The target is the putative thiamine biosynthesis protein ThiS from Burkholderiales.

Target sequence: MNVMINDKPYTLPDGATVIDALAALNAVPPFAVAVNREFVPRSAHAARALQPEDRIEVIRPVTGG

Starting nanobody, numbered sequentially rather than by an antibody scheme: QVQLVESVGGLVQPGDSLRLSCAASGPTGGVKGYAWFRQVPGKEREFVSHINRGGITYYADSVEGRFTISRDSAKRTVYLQMNTLAPEDTAAYYCAALILREGSGGRPVLTYSWGQGTLVTVSS

Backbone model:
């Protein structure tokens, strides 16, 4: 399926979840995830199935050590 | 091509533990993460656990606290430690690798490569 991750196009396997999008970016905590402008908490990453043309945003907030 | 070979599963009793291993061979440089899935006959394949390249782990709610995914990069092996097994954990377990390749026009394409599967049976 075709999705947008941080405004770049990716092709993910059918049945992909937020986990697969994070792996594609080599995402490293801390980060927050939104799908179609809805925040997805970490507890829901494994269960959040992606759909064609979903827009995934992986946001790296500035955090102190 | 990345090839995945799961260890032999088994028949166990409720409350038992079992560790599965998955040996990866071939060109693993494009692997973004490894996962375990399981399938009960007649049902769709179900996510169990994932470990990404950075060591971040995820679990399905049904197994969190009981199962642990890990990997040994030197042995190119991924493990699933299954504790407190129950009859509902009975399934064929599949190791999978999420592999990045460059598609047409330079578009990133991710696909899963799958192992053959191994049967775990928890008798009641």
């Amino acid at each position: 399926m075709n999705v947008m991750i941080n405004d770049k196009p990716y092709t993910l396997p059918d049945g992909a979840t937020v986990i697969d999008a994070l792996a594609a970016l080599n995402a490293v905590p801390p980060f927050a995830v939104a799908v179609n402008r809805e925040f997805v908490p970490r507890s829901a990453h494994a269960a959040r199935a992606l759909q064609p043309e979903d827009r995934i945003e992986v946001i790296r907030p500035v955090t102190g050590g | 091509q990345v090839q995945l070979v799961e260890s032999v599963g088994g028949l166990v009793q409720p409350g038992d533990s079992l560790r599965l291993s998955c040996a990866a061979s071939g060109p693993t440089g494009g692997v973004k993460g490894y996962a375990w899935f399981r399938q009960v006959p007649g049902k769709e394949r179900e996510f169990v656990s994932h470990i990404n390249r950075g060591g971040i782990t995820y679990y399905a709610d049904s197994v969190e606290g009981r199962f642990t995914i890990s990997r040994d990069s030197a042995k190119r092996t991924v493990y699933l430690q299954m504790n407190t097994l129950a009859p509902e954990d009975t399934a064929a377990y599949y190791c999978a690798a999420l592999i990045l390749r460059e598609g047409s026009g330079g578009r990133p394409v991710l696909t899963y490569s799958w192992g053959q599967g191994t049967l775990v049976t928890v008798s009641s």

Every structure and binding outcome here is a computed prediction, and none has been measured.

Does Y58H+P108H compromise predicted binding relative to the starting design, our first reference? Yes, it does. In the binder's CDR2, Tyr58 lies against the target's Ile19 and His45 and hydrogen-bonds to the latter, while the shorter histidine reaches only Ile19. In CDR3, His108 keeps proline's contacts with target Tyr10 and Thr11 and adds a backbone hydrogen bond to Pro9. That gain may not cover the loss of His45, or of binder Lys32's bond to target Asn26.

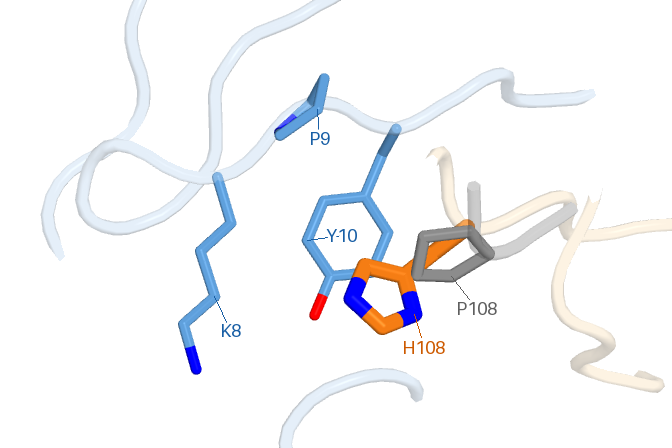
P108H beside target Lys8, Pro9 and Tyr10, with the old side chain gray, the new one orange and the target's residues blue. Throughout, dashed lines are the polar contacts of just the one model drawn; the discussion ignores those that don't recur across predictions.

Is the R107T+L110E design predicted to bind more tightly than the reference? No, it comes out far weaker, with no reliable binding position from which to read new contacts. In the reference, these CDR3 residues line a target strand: Arg107 against Pro9 and Tyr10, and Leu110 among Tyr10, Leu12 and helical Ala24. Putting a charged glutamate into that greasy patch is a plausible cause, though shortening Arg107 could contribute.

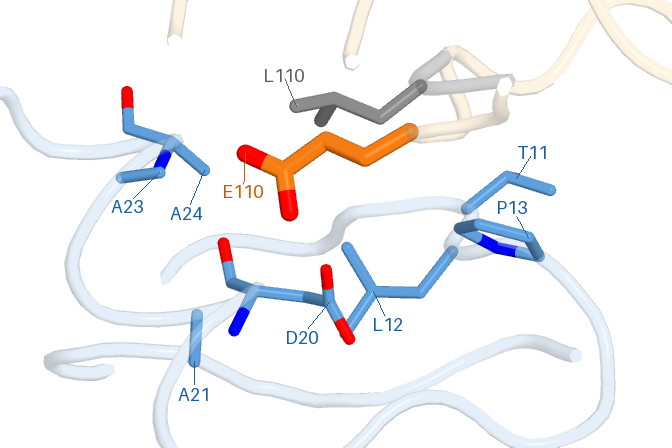
L110E, laid onto the earlier design's pose, near target Leu12, Asp20 and Ala24.

Up, down or flat: where does Y58I+L110G send predicted binding? Down. Binder Ile58 still meets target Ile19 but cannot supply the side-chain hydrogen bond to His45. Gly110 preserves the backbone bond to target Thr11 while giving up all of leucine's nonpolar contact. Binder Leu100 now touches Ala24, apparently too little to make up the difference.

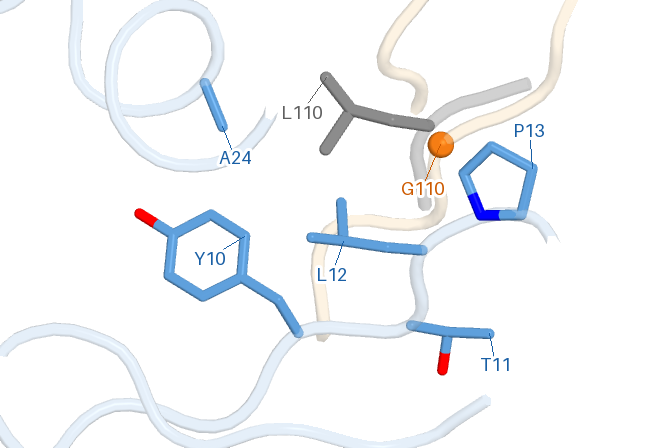
L110G with target Tyr10, Thr11, Leu12 and Ala24.

What is the forecast for complex formation with R107H+Y112N? It is predicted to be less favorable. Binder His107 stays against target Pro9 and Tyr10 and moves its hydrogen bonding from Tyr10 to Thr11. The clearer loss is further along CDR3, where Tyr112 covers target Pro13 and hydrogen-bonds to Asp20. Asparagine only grazes Pro13, suggesting that the site needs tyrosine's ring and reach.

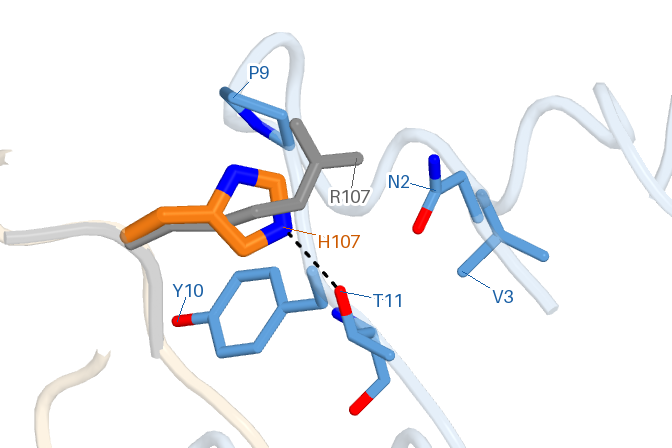
R107H with target Pro9, Tyr10 and Thr11.

What does G54V+G103D do to predicted affinity? It raises it, and this design becomes the reference. Gly54 in the binder's CDR2 has no lasting contact, whereas valine rests on Asn26 and Val28 in a target loop. Binder Tyr58 also picks up target Arg42, and Leu110 picks up Asp20. Position 103 in CDR3 makes no steady contact either way, so the new valine surface is the likelier explanation, although the replacements are not tested separately.

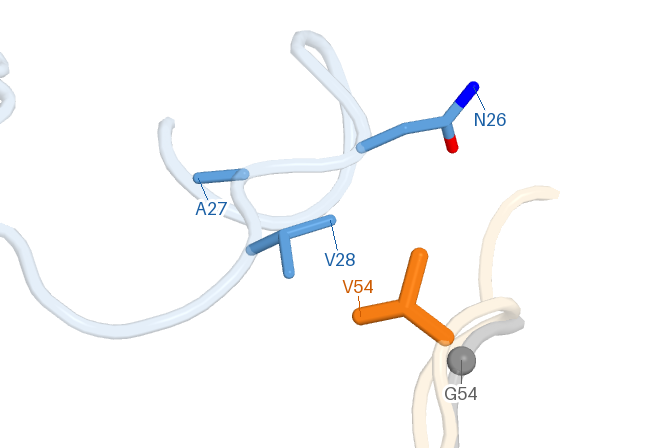
G54V beside target Asn26, Ala27 and Val28.

Does K32L+R53I+R107T compromise predicted binding against this new reference? Yes, it weakens it. In CDR1, Leu32 keeps target Ala23 but lets go of Ala24, while Ile53 in CDR2 makes fuller contact with target Asn26 than arginine does. Thr107 reaches target Tyr10 but no longer Pro9, and binder Leu110 loses Asp20. The thinner coverage of the target strand may be what costs this design.

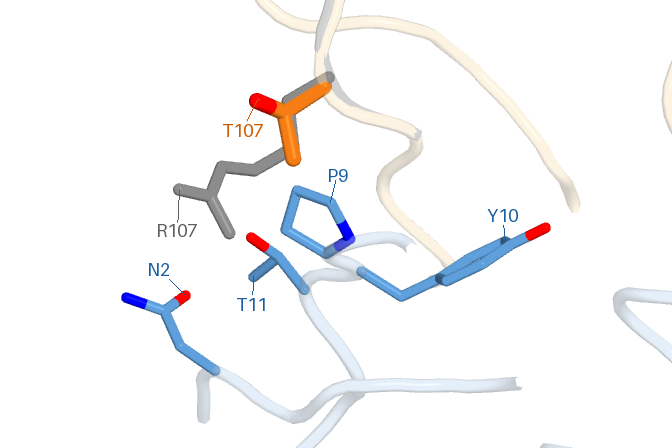
R107T with target Pro9, Tyr10 and Thr11.

Should Y58W+R107Y+L110F bind the target more tightly than the reference? No, predicted binding is weaker. Binder Trp58 keeps the His45 hydrogen bond and trades target Arg42 for Leu22. Tyr107 loses target Tyr10, which Phe110 picks up in place of Asp20. Elsewhere, binder Val54 slips off target Val28 and Lys32 off Ala24. The bigger rings seem to redistribute contact without improving the fit.

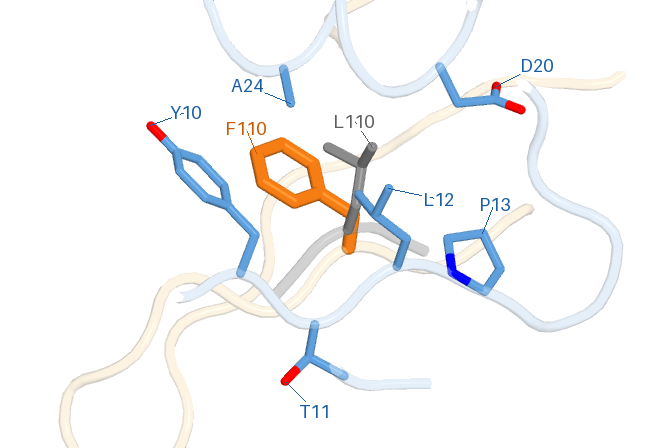
L110F among target Tyr10, Leu12, Asp20 and Ala24.

Does predicted binding go up, go down or stay flat with Y58L+V109L? Down, by a long way, and the binder shifts on the target. Leu58 abandons tyrosine's partners, Ile19, Arg42 and His45, for target Leu22, Pro29 and Phe31. Binder His50 leaves target Ile19, and framework Phe47 leaves Ala46. Since Leu109 touches target Thr11 just as valine does, the likelier reading is that Tyr58 helps seat the binder.

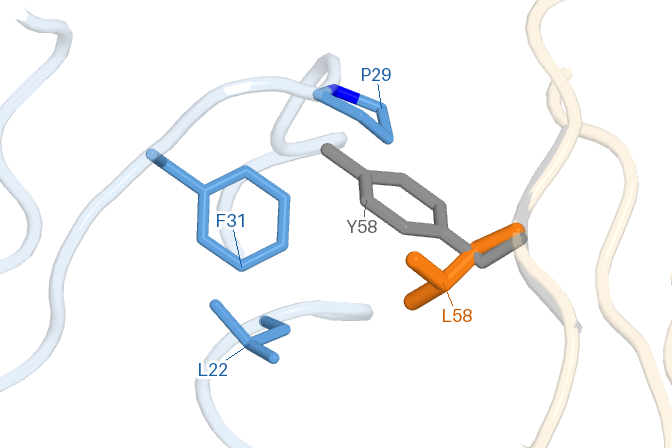
Y58L, with the old binder laid onto the new pose, near target Leu22, Pro29 and Phe31.

How is K32M+L110V expected to affect complex formation? It should disfavor it. Binder Met32 keeps target Ala23 and exchanges Ala24 for Asn26. Val110 holds target Thr11 and Leu12 and gains Pro13, but falls short of Asp20 and Ala24 on the helix. Binder Val54 also loses both of its target loop contacts. Leucine's extra length may be what lets position 110 bridge strand and helix.

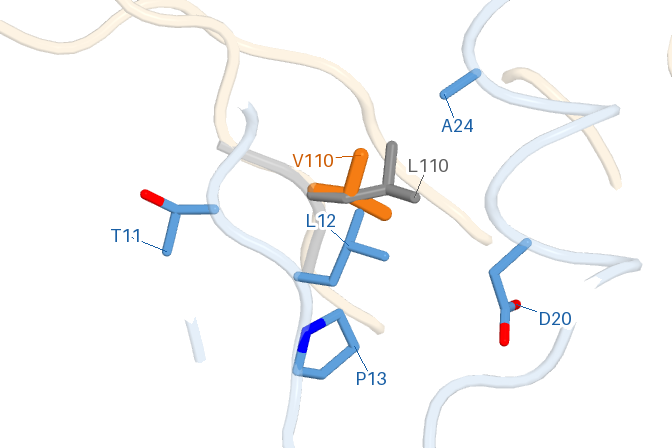
L110V with target Leu12, Pro13, Asp20 and Ala24.

What happens to predicted affinity with K32L+G33A+T57I? It rises, and these replacements join G54V+G103D in the reference. Binder Leu32 sits on target Ala23 without lysine's Ala24 contact, Ala33 just brushes Ala23, and Ile57 keeps threonine's backbone hydrogen bond to target Arg42. Binder Leu110 loses Asp20. These contacts do not explain the gain. Alanine might stiffen CDR1, but no replacement can claim the credit, and K32L has also appeared in a weaker design.

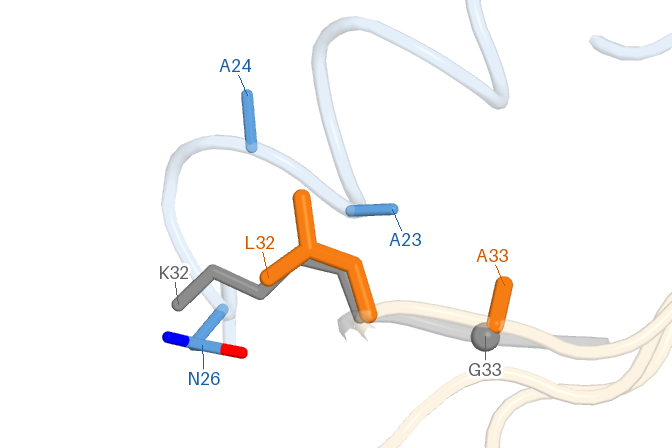
K32L+G33A beside target Ala23, Ala24 and Asn26.

Does V54H+I57Q+P108Y compromise predicted binding relative to the updated reference? Yes, severely. Binder His54 keeps valine's partners and adds a hydrogen bond to the target's Asn26 backbone, and Tyr108 preserves proline's contacts. However, Gln57 loses the backbone bond to target Arg42, Tyr58 loses Arg42 and its His45 hydrogen bond, and Ile56 comes off target Phe31. This loosening along CDR2 probably outweighs the additions.

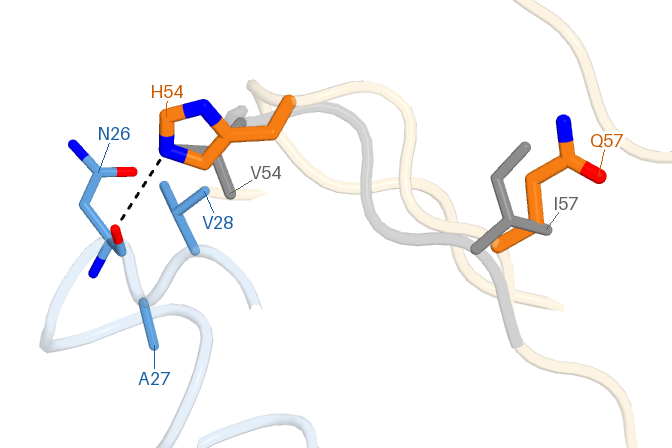
V54H+I57Q, with target Asn26, Ala27 and Val28 drawn.

Is L100R+T111S expected to bind more tightly than the reference? No, predicted binding is essentially unchanged, so the reference stays. Neither CDR3 position has a steady target contact beforehand. Arg100 now hydrogen-bonds to the backbone of target Ala24, and Ser111 grazes Pro13. A bond at the edge of an interface competes with water, which may be why it buys so little.

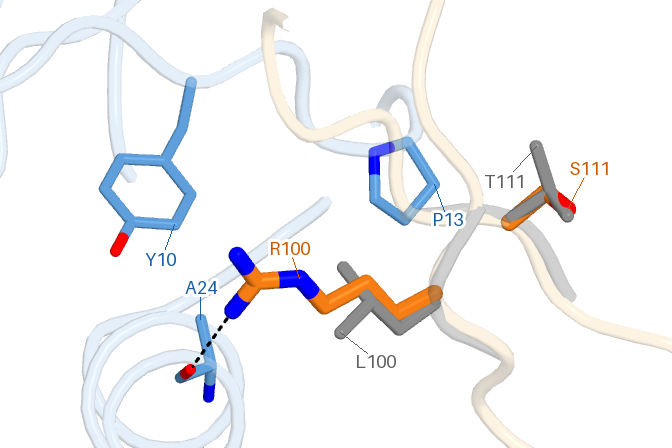
L100R+T111S with target Tyr10, Pro13 and Ala24.

Up, down or flat for predicted binding with R53Q+L98R+V109Q? Sharply down. In CDR3, Leu98 rests against target Asp20, and arginine turns that contact into a salt bridge. Gln109 still touches target Thr11, while Gln53 loses a marginal contact with Asn26. Meanwhile, binder Val54 leaves target Asn26 and Val28, and Leu32 moves from Ala23 to Ala24. Fitting in a long, charged side chain may disturb more than the salt bridge repays.

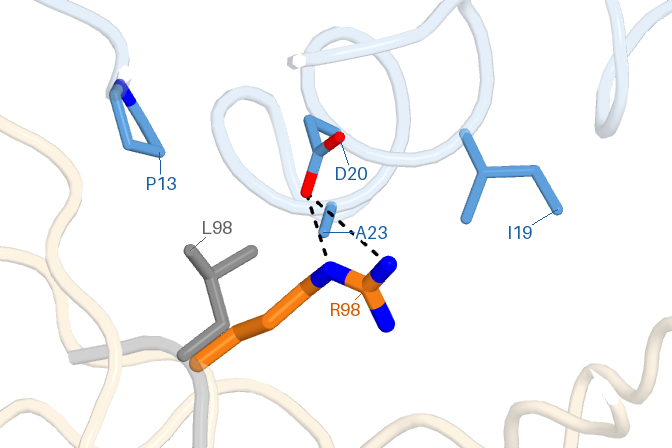
L98R with target Pro13, Ile19, Asp20 and Ala23.

What is the outlook for complex formation with H50Y+I57F+R107F? It is predicted to be disfavored. Binder Tyr50 keeps histidine's contact with target Ile19 and adds hydrogen bonds to that residue's backbone and to Asp20. Phe57 retains the backbone bond to target Arg42. Phe107, though, touches only Pro9, whereas in the reference Arg107 also lies on Tyr10 and hydrogen-bonds to Asn2. Losing that long, polar reach is a plausible cost.

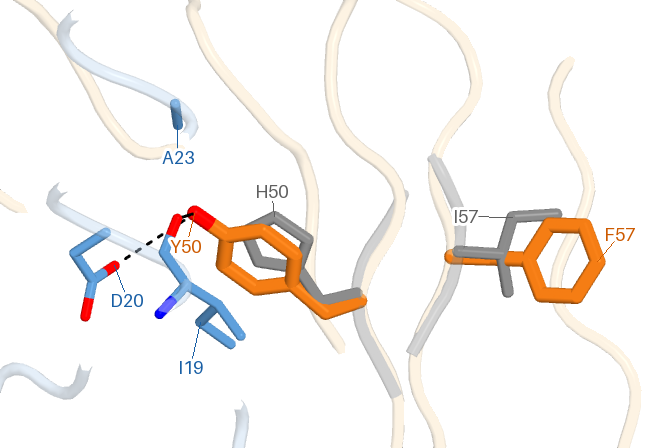
H50Y+I57F, with target Ile19, Asp20 and Ala23 drawn.

What does L32G+R53G do to the binder's predicted affinity? It lowers it. Gly32 hardly reaches target Ala23, where leucine makes a nonpolar contact, and Gly53 gives up arginine's light touch on Asn26. Binder Leu98 gains target Pro13, but that seems insufficient. Besides removing surface, the glycines could make CDR1 and CDR2 more flexible and costlier to order on binding.

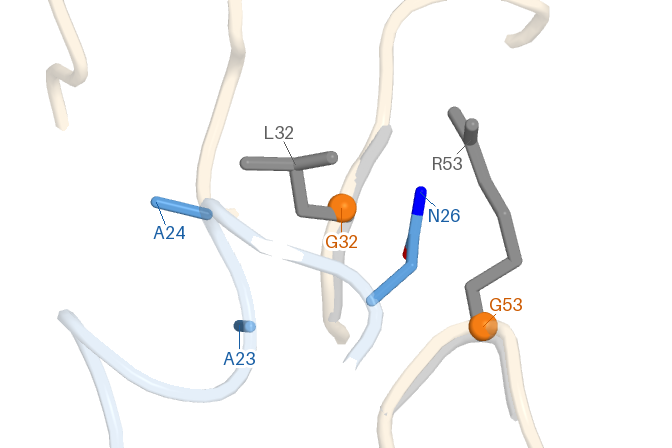
L32G+R53G beside target Ala23, Ala24 and Asn26.

Does G30N+R53I compromise predicted binding? No, it roughly matches the reference, which stays in place. Position 30 in CDR1 has no steady target contact as either glycine or asparagine. Binder Ile53 again settles against target Asn26, with no evident benefit. This tolerance suggests that R53I was not the main trouble in K32L+R53I+R107T.

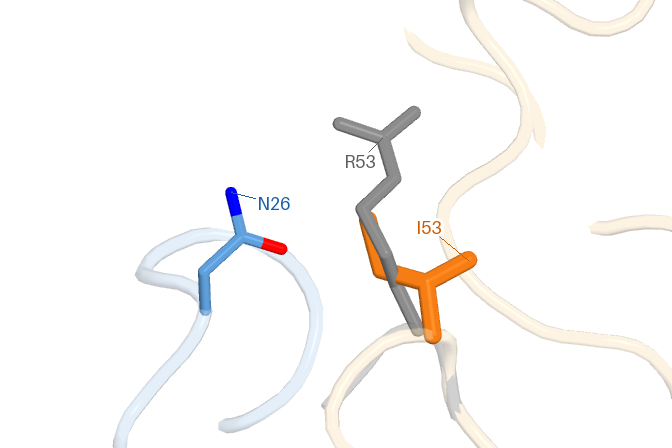
R53I next to target Asn26.

Is P108I+L110M predicted to bind more tightly than the reference? No, it comes out weaker. Binder Ile108 keeps the contact with target Tyr10 and the backbone bond to Thr11. Met110 keeps all of leucine's partners and adds target Asp20. The contacts therefore offer no explanation. One possibility is that rigid proline and compact leucine hold CDR3 in shape better than their more flexible replacements.

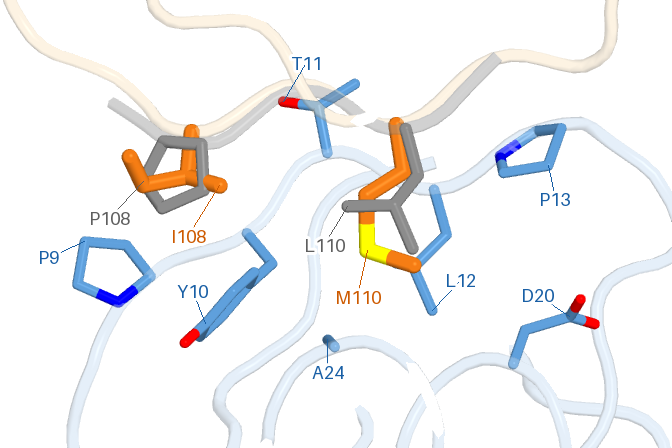
P108I+L110M along target Tyr10, Thr11, Leu12, Asp20 and Ala24.

The best design overall is the starting nanobody with K32L+G33A+G54V+T57I+G103D. It is predicted to bind better than the start, and its interface is modelled with confidence.

Final sequence: QVQLVESVGGLVQPGDSLRLSCAASGPTGGVLAYAWFRQVPGKEREFVSHINRVGIIYYADSVEGRFTISRDSAKRTVYLQMNTLAPEDTAAYYCAALILREDSGGRPVLTYSWGQGTLVTVSS

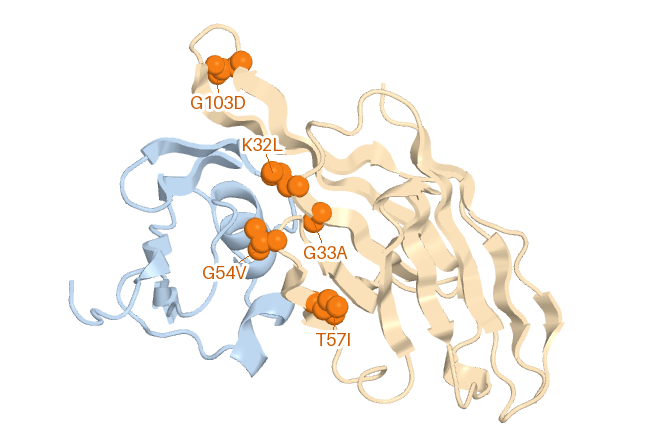
The whole final complex, with the target pale blue, the binder pale orange and the side chains that differ from the start as orange spheres.

What does this target want from a binder? Along its strand from Pro9 to Leu12, the predictions favor a CDR3 whose backbone pairs with Thr11 through positions 108 and 110. They favor long, polar Arg107 reaching target Asn2, Pro9 and Tyr10, proline at 108, and a leucine at 110 bridging target Leu12 and Ala24. Around target Asp20, they favor nonpolar Leu98 and a Tyr112 that hydrogen-bonds to it while covering Pro13.

In CDR2, the predictions favor Tyr58, whose ring meets target Ile19 and Arg42 and which hydrogen-bonds to His45, with Phe47 and His50 also on Ile19. They favor a backbone bond from position 57 to Arg42, and modest nonpolar side chains elsewhere: Val54 on target Asn26 and Val28, Ile56 on Pro29 and Phe31, and CDR1's Leu32 on Ala23. Binder positions 30, 53, 100 and 111 tolerate some change.

The predictions argue against replacing Tyr58, Arg107 or Leu110, putting charge at 98 or 110, and trimming contacting side chains to glycine. Because every design combines replacements, these preferences are inferred from patterns. Across them, a new hydrogen bond or salt bridge does not bring a predicted gain when established contacts are lost along the way.